Engineer: The target is a tail assembly chaperone from Burkholderiales: MSKIVLGSTPKKITKDLSFPLLDGTVGKIEVDFIYRTRKAFAEFIDDHLVKMRAESTAAIEALKAKVADGDDSAASVVTEAELTLTTLDGQADFIMASVSGWNLDVKFDRDAVEQLVDEVPQAATAIIQSYRAAMTEGRLGN

The starting nanobody, numbered sequentially like the target, is: QVQLVESGGGLVQAGGSLRLSCAASGSTDYIFLMGWYRQAPGKQRELVAAISTTGITIYADSVKGRFTLSRDNAKNTVYLQMNSLKPEDTAVYYCNVQDFVSYWGQGTQVTVSS

Modelled complex:
């Protein structure tokens, strides 16, 4: 039985995650989470949320500015792609800051994380939600 | 986890109006974008309208001037007022809410008859 020791926090927490795949099978990934205290996690979340809000707002305002300048051509069409790419970039930023490694055959780095968030959004969702639960509620994701 | 409850769809004649609503509940403190997408049979899902936390909105060109998106921040609810409806607006409409991940509603059918 392990006793709680204040001031001795783990550097990482390894977690097995499961998520549904489009073909109905269960995907699995093992990740190494970077430990954050609740105070450190609150700052981490605030920093990333501020960034994502600013980028989303700037993209929307840029579109409105083009219309206001009298550009009423097809170029003022809503850019779903721009909103999607901003979301994918924000998720990759989050994962790069919350995970230090995984059990996939590809090396853990920014390019591989960007590929994962684009190709396997269910895994990205599982990673992000499990990290939030672990750092705020003291629960490790299933 | 964020749960979404959609309502307001249905059958309406061309030129009519509908109001969709989507209420988000659960861990809603980090939501920064809410909106609506639609998918007609045989077509890809497309953005209809989205609204930021500061109330800045965008609309698909096909709905500008006819649809109005608004947000009630106290209720974490977004409303899509759809006026001057056309048969081309017939689709399943999906609520989308984003924090660091994307949440989708189950969809509500809107059918516009000529």
């Amino acid at each position: 039985m392990s006793k709680i020791v204040l001031g001795s926090t783990p550097k990482k927490i390894t977690k097995d995650l499961s998520f549904p795949l489009l073909d109905g099978t269960v995907g699995k990934i093992e990740v190494d989470f970077i430990y954050r205290t609740r105070k450190a996690f609150a700052e981490f979340i605030d920093d990333h949320l501020v960034k994502m809000r600013a980028e989303s707002t700037a993209a929307i305002e840029a579109l409105k500015a083009k219309v206001a300048d009298g550009d009423d051509s097809a170029a003022s069409v809503v850019t779903e792609a721009e909103l999607t790419l901003t979301t994918l970039d924000g998720q990759a930023d989050f994962i790069m800051a919350s995970v230090s490694g995984w059990n996939l055959d590809v090396k853990f780095d920014r390019d591989a994380v960007e590929q994962l968030v684009d190709e396997v959004p269910q895994a990205a969702t599982a990673i992000i939600q499990s990290y939030r639960a672990a750092m705020t509620e003291g629960r490790l994701g299933n | 986890q964020v749960q979404l409850v959609e309502s307001g769809g249905g059958l309406v004649q061309a030129g009519g109006s509908l109001r969709l609503s989507c209420a988000a509940s659960g861990s809603t403190d980090y939501i920064f974008l809410m909106g609506w997408y639609r998918q007609a049979p045989g077509k890809q899902r497309e953005l209809v309208a989205a609204i930021s936390t500061t109330g800045i909105t965008i609309y698909a060109d096909s709905v500008k001037g006819r649809f109005t998106l608004s947000r009630d921040n106290a209720k974490n609810t977004v409303y899509l007022q759809m006026n001057s409806l056309k048969p081309e607006d017939t689709a399943v409409y999906y609520c989308n809410v984003q924090d660091f991940v994307s949440y989708w509603g189950q969809g509500t059918q809107v059918t516009v008859s000529s």

Analyst: Every structure and outcome here comes from comparing computed models of the complex, and none is measured.

Engineer: Relative to the starting design, does tyrosine in place of the binder's Phe32 give a tighter or a looser binder?

Analyst: Neither; predicted affinity is about the same, so phenylalanine stays. In CDR1, it rests against the target's Leu49, Met52, Arg53 and Ser56. Tyrosine keeps all but Leu49, which suggests either ring suits this helix.

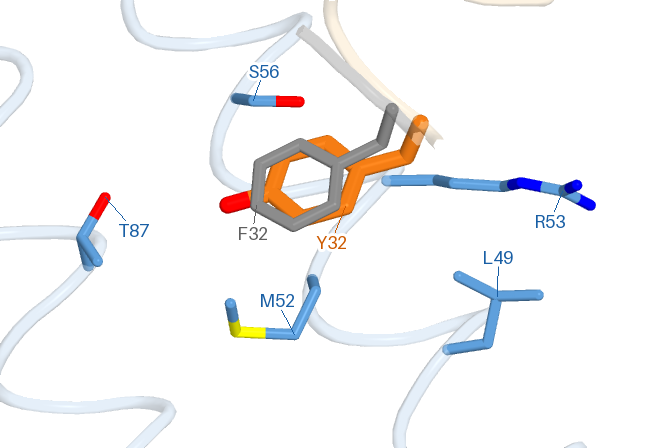
Tyrosine (orange) in place of the binder's Phe32 (gray), with target residues including Leu49, Met52, Arg53 and Ser56 in blue. Only one of the repeated predictions is pictured each time, with dashes for its possible hydrogen bonds; the text goes by what most predictions agree on, which may be fewer bonds.

Engineer: With serine in place of Tyr59, how does the binder compare?

Analyst: It is predicted to bind comparably, and Tyr59 stays. Neither residue makes steady contact with the target from this CDR2 position, and the binder's Phe32 loses the target's Leu49 at no evident cost.

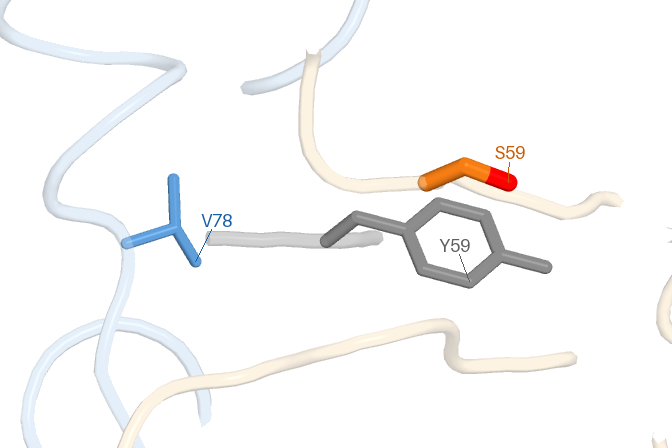
Serine in place of Tyr59, with the target's Val78.

Engineer: Would histidine in place of Thr54 make the binder better?

Analyst: Probably not; it looks unchanged, so threonine remains. This CDR2 residue only grazes the target's Thr57, and histidine cannot be placed reliably enough to compare contacts.

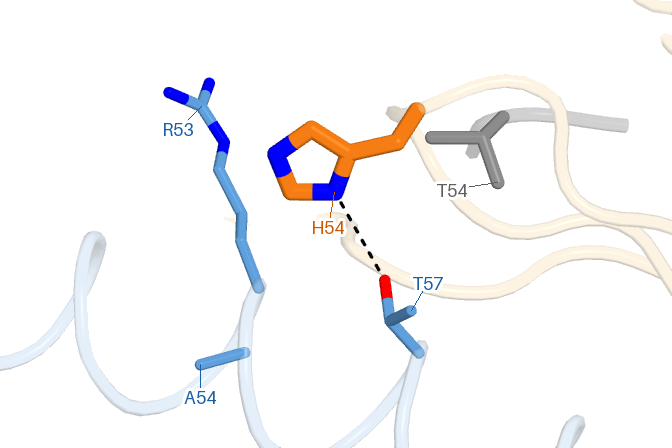
Histidine in place of Thr54, with the target's Arg53, Ala54 and Thr57.

Engineer: Is alanine in place of Val101, in CDR3, likely to strengthen binding?

Analyst: No, it is predicted to weaken it, so valine stays. Valine sits against the target's Thr125 and Ile128. Alanine's position is uncertain, but a lone methyl group may cover too little of that surface.

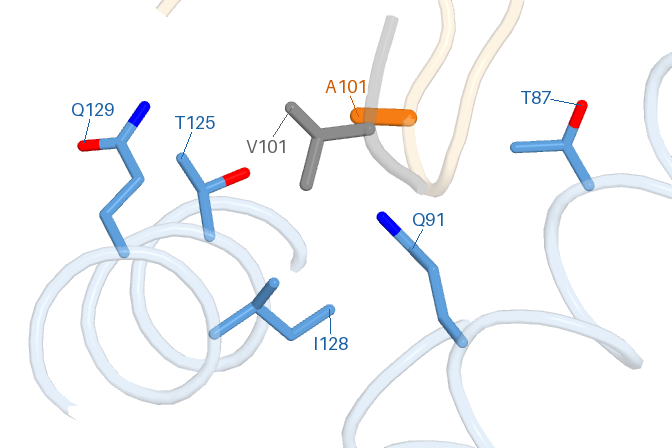
Alanine in place of Val101, with the target's Thr125, Ile128 and Gln129.

Engineer: Should threonine in place of Tyr30, in CDR1, be avoided?

Analyst: No, it greatly boosts predicted binding, and this becomes the best design so far. Tyrosine lies against the target's Ile45, Leu49 and Arg132. Threonine gives up Ile45, keeps Leu49 and forms a hydrogen bond to Arg132. Its short side chain, bearing both a methyl and a hydroxyl, seems to suit a spot between a hydrophobic residue and a charged one.

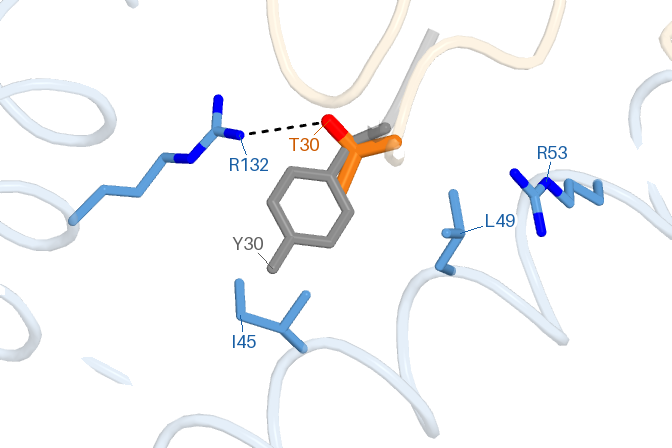
Threonine in place of Tyr30, with the target's Ile45, Leu49 and Arg132.

Engineer: Is a design with arginine in place of Phe32 worse at binding than the best design so far?

Analyst: Yes, it is predicted to be far worse, and the mutation is dropped. The ring leans on the target's Met52, Arg53 and Ser56, while arginine has no dependable placement. A flexible, positive side chain may be a poor substitute so near the target's positive Arg53.

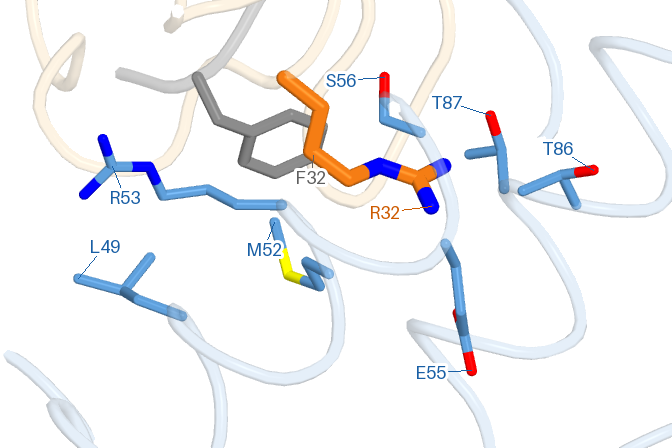
Arginine in place of Phe32, with the target's Met52, Arg53 and Ser56.

Engineer: Does leucine in place of the new Thr30 make a tighter or a looser binder?

Analyst: Much looser in the prediction, so threonine stays. Where leucine sits is unclear, but its side chain cannot make threonine's hydrogen bond to the target's Arg132. Since tyrosine also fares poorly, small size and a well-placed hydroxyl may both matter.

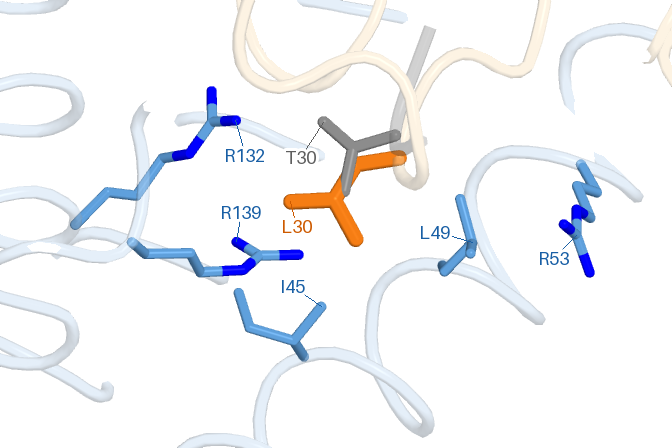
Leucine in place of Thr30, with the target's Ile45, Leu49 and Arg132.

Engineer: With Thr30 present, how does tyrosine in place of Phe32 compare?

Analyst: Modelled binding is comparable, and phenylalanine is retained. Tyrosine keeps the target's Met52, Arg53 and Ser56 and adds Leu49, while the binder's Leu47 gains a backbone hydrogen bond to the target's Glu80. These additions bring no clear benefit.

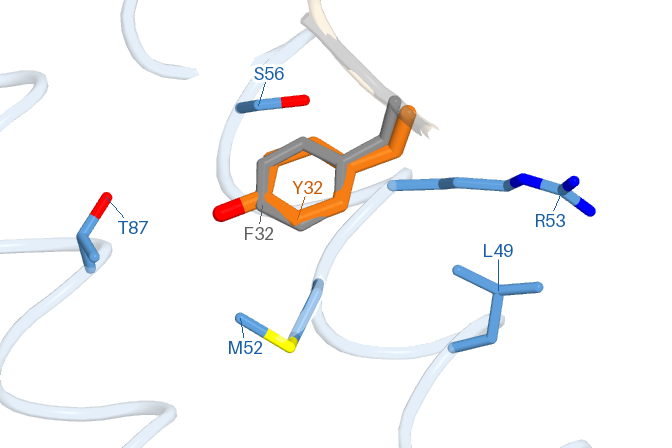
Tyrosine in place of Phe32, with the target's Leu49, Met52, Arg53 and Ser56.

Engineer: Would phenylalanine in place of Tyr103, in CDR3, improve the binder?

Analyst: Probably not; the prediction looks unchanged, and tyrosine stays. Removing the hydroxyl reduces a hydrogen bond with the target's Gln129 to a glancing touch, and the binder's Leu33 loses the target's Leu83. Neither interaction appears essential.

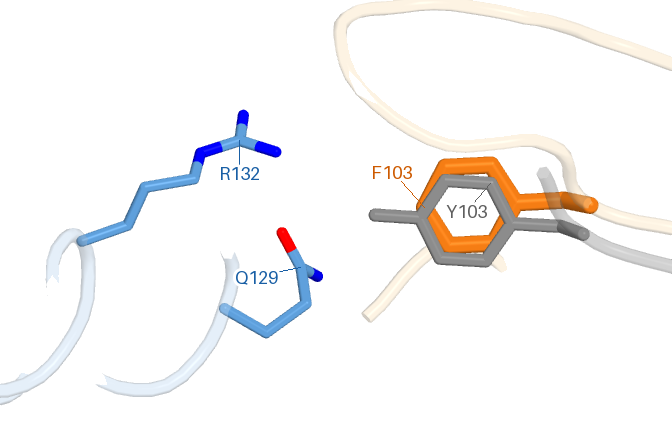
Phenylalanine in place of Tyr103, with the target's Gln129 and Arg132.

Engineer: Is glutamine in place of Phe100, also in CDR3, likely to strengthen binding?

Analyst: No, it is expected to weaken it sharply, so phenylalanine stays. The ring nestles among the target's Ile45, His48, Leu49, Met52, Phe94 and Arg132, and the backbone hydrogen-bonds to the target's Gln91. Glutamine cannot be positioned with confidence, but its polar amide is probably a poor filling for this largely hydrophobic pocket.

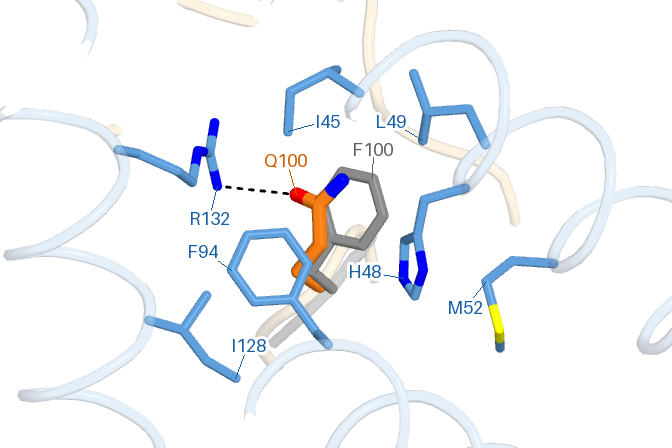
Glutamine in place of Phe100, with the target's Ile45, His48, Leu49, Met52 and Phe94.

Engineer: Should serine in place of Thr53, in CDR2, be avoided?

Analyst: No, it improves predicted binding and joins Thr30 in the best design so far. Serine is a methyl group smaller, but both residues merely brush the target's Arg53, so the contacts do not explain the gain.

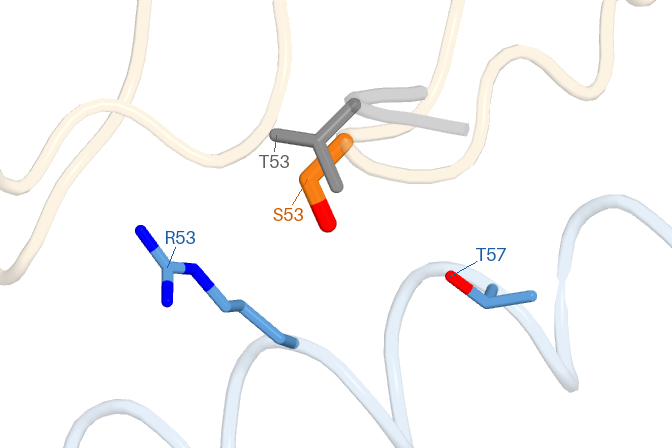
Serine in place of the binder's Thr53, with the target's Arg53 and Thr57.

Engineer: With Ser53 carried forward too, is tyrosine in place of Phe32 worse for binding?

Analyst: No, it is predicted to be equivalent, and phenylalanine again stays. Tyrosine holds the target's Met52 and Ser56 but loses Leu49 and Arg53. The binder's Ile58 and Phe100 also lose the target's Lys64 and Met52, respectively. The contacts vary between backgrounds, yet the two rings seem interchangeable.

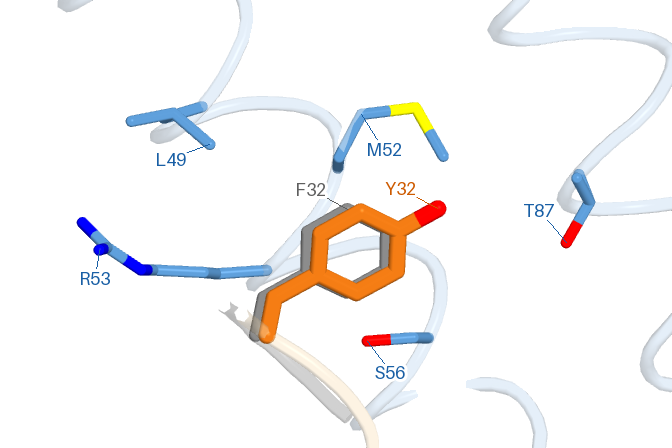
Tyrosine in place of Phe32, with the target's Leu49, Met52, Arg53 and Ser56.

Engineer: Does arginine in place of Val101 give a tighter or a looser binder?

Analyst: Far looser, as modelled, so valine remains. Here valine touches the target's Thr125, Ile128 and Gln129. Arginine's placement is unresolved, but a long, charged chain plausibly fits badly where a compact hydrophobic one sits.

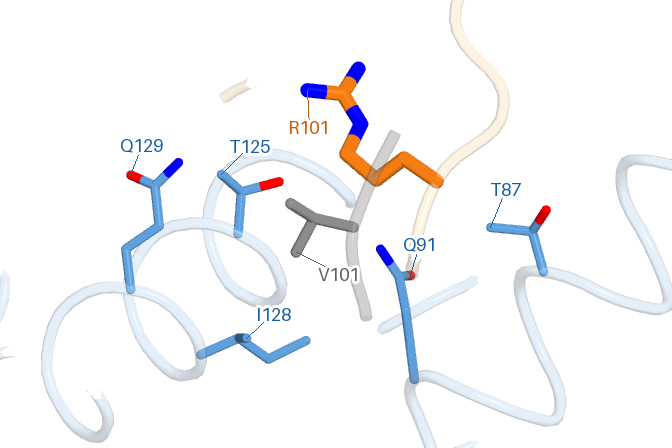
Arginine in place of Val101, with the target's Thr125, Ile128 and Gln129.

Engineer: With phenylalanine in place of Ile58, in CDR2, how does the binder compare?

Analyst: It is predicted to bind better and becomes the best design so far. Isoleucine meets the target's Ile60, Leu63 and Lys64. Phenylalanine trades Ile60 for Val67 and Val78, so the ring may cover this hydrophobic patch more fully. Elsewhere, the binder's Thr54 gains a hydrogen bond to the target's Thr57, and the binder's Phe32 loses the target's Leu49.

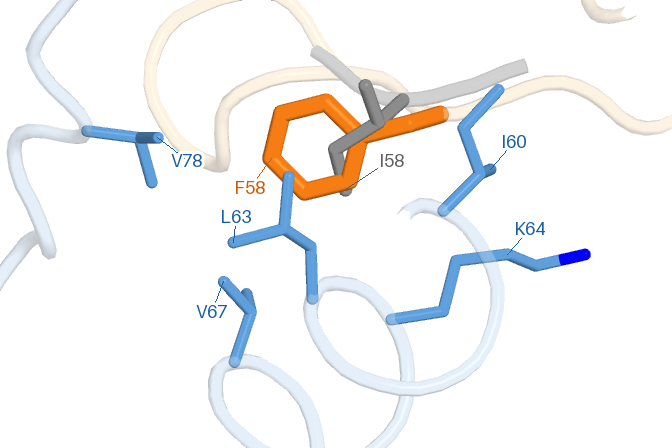
Phenylalanine in place of Ile58, with the target's Ile60, Leu63, Lys64, Val67 and Val78.

Engineer: Would arginine in place of that Phe58 make the binder better?

Analyst: Probably not; it looks far worse in the prediction, so Phe58 is kept. Arginine retains the target's Leu63 and hydrogen-bonds to the backbone of its Ala75, but loses Lys64, Val67 and Val78. The binder's Leu33 also leaves the target's Ile60, and the binder's Thr54 loses its hydrogen bond. The new polar bond apparently cannot repay these losses.

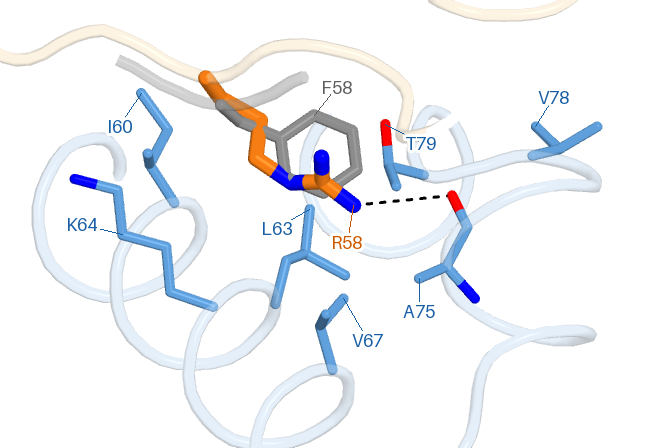
Arginine in place of Phe58, with the target's Leu63, Lys64, Val67, Ala75 and Val78.

Engineer: Is threonine in place of Ile56, in CDR2, likely to strengthen binding?

Analyst: No, it is expected to be neutral, and isoleucine stays. Both touch the target's Glu61. Threonine adds the target's Ile60, while the binder's Phe100 loses the target's Met52. A smaller, more polar branched residue seems tolerated.

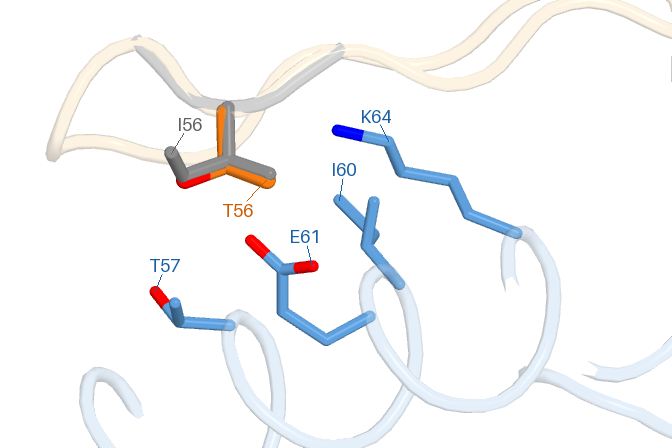
Threonine in place of Ile56, with the target's Ile60 and Glu61.

Engineer: Should tyrosine in place of Ile56 be avoided?

Analyst: Yes, predicted binding drops, so isoleucine remains. Tyrosine reaches the target's Thr57 and Ile60 as well as Glu61, so the contacts alone do not explain the drop. As threonine is tolerated, the ring's bulk may be the problem.

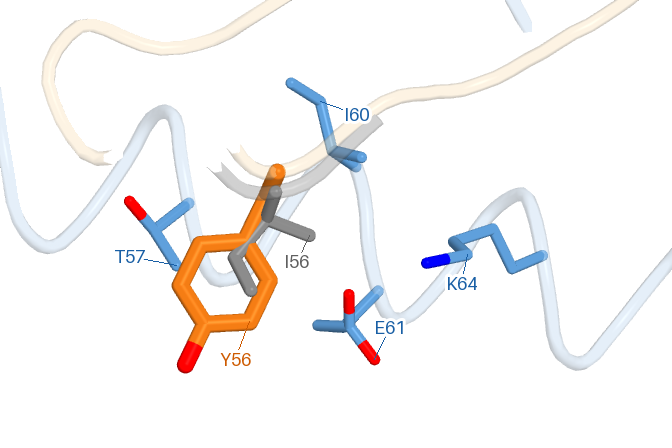
Tyrosine in place of Ile56, with the target's Thr57, Ile60 and Glu61.

Engineer: Is a design with tyrosine in place of Val101 worse at binding than the best design so far?

Analyst: Yes, it is predicted to be worse, and valine stays. Tyrosine keeps the target's Thr125, Ile128 and Gln129. The binder also gains a backbone hydrogen bond from Phe32 to the target's Ser56, and contacts from Ser53 and Ile56 to the target's Arg53 and Thr57, respectively. However, the target's Arg132 loses its hydrogen bond with the binder's Thr30 and its salt bridge with the binder's Asp99, and Phe100 loses the target's Met52. The large ring may shift the interface away from more valuable interactions.

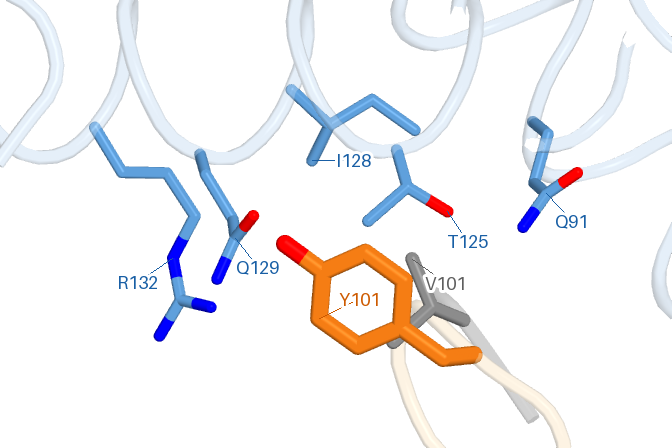
Tyrosine in place of Val101, with the target's Thr125, Ile128, Gln129 and Arg132.

Engineer: Which design is best overall?

Analyst: The one with threonine in place of Tyr30, serine in place of Thr53 and phenylalanine in place of Ile58. It is predicted to bind far better than the start, with moderate confidence in the modelled interface. Its sequence is: QVQLVESGGGLVQAGGSLRLSCAASGSTDTIFLMGWYRQAPGKQRELVAAISSTGITFYADSVKGRFTLSRDNAKNTVYLQMNSLKPEDTAVYYCNVQDFVSYWGQGTQVTVSS

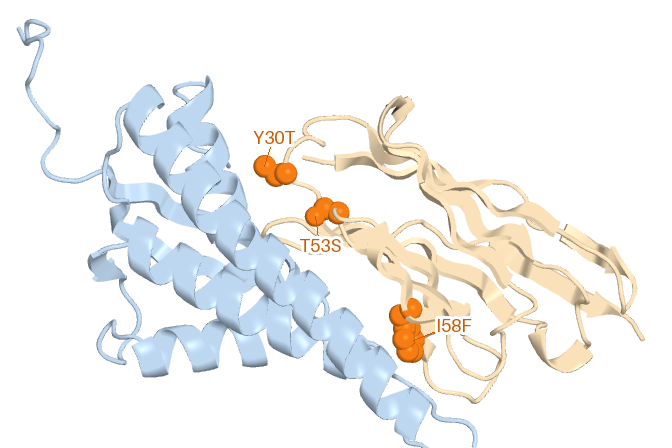
The final complex, with the target in pale blue, the binder in pale orange and the mutated side chains Thr30, Ser53 and Phe58 as orange spheres.

Engineer: What does this target want from a binder?

Analyst: The predictions favor aromatic rings at three binder positions: Phe100 in the pocket around the target's Ile45, Leu49 and Phe94, Phe58 on its Leu63, Val67 and Val78 patch, and phenylalanine or tyrosine at 32 against its Met52 and Ser56. They also favor engaging the target's Arg132 through a small hydrogen-bonding threonine at binder position 30, alongside the salt bridge from Asp99, whose contribution no mutation isolates.

Elsewhere on the binder they favor compact side chains: valine at 101, isoleucine or threonine at 56 and, for unclear reasons, serine at 53. They disfavor arginine at 32, 58 or 101, glutamine at 100, leucine or tyrosine at 30, tyrosine at 56 or 101, and shrinking 101 to alanine.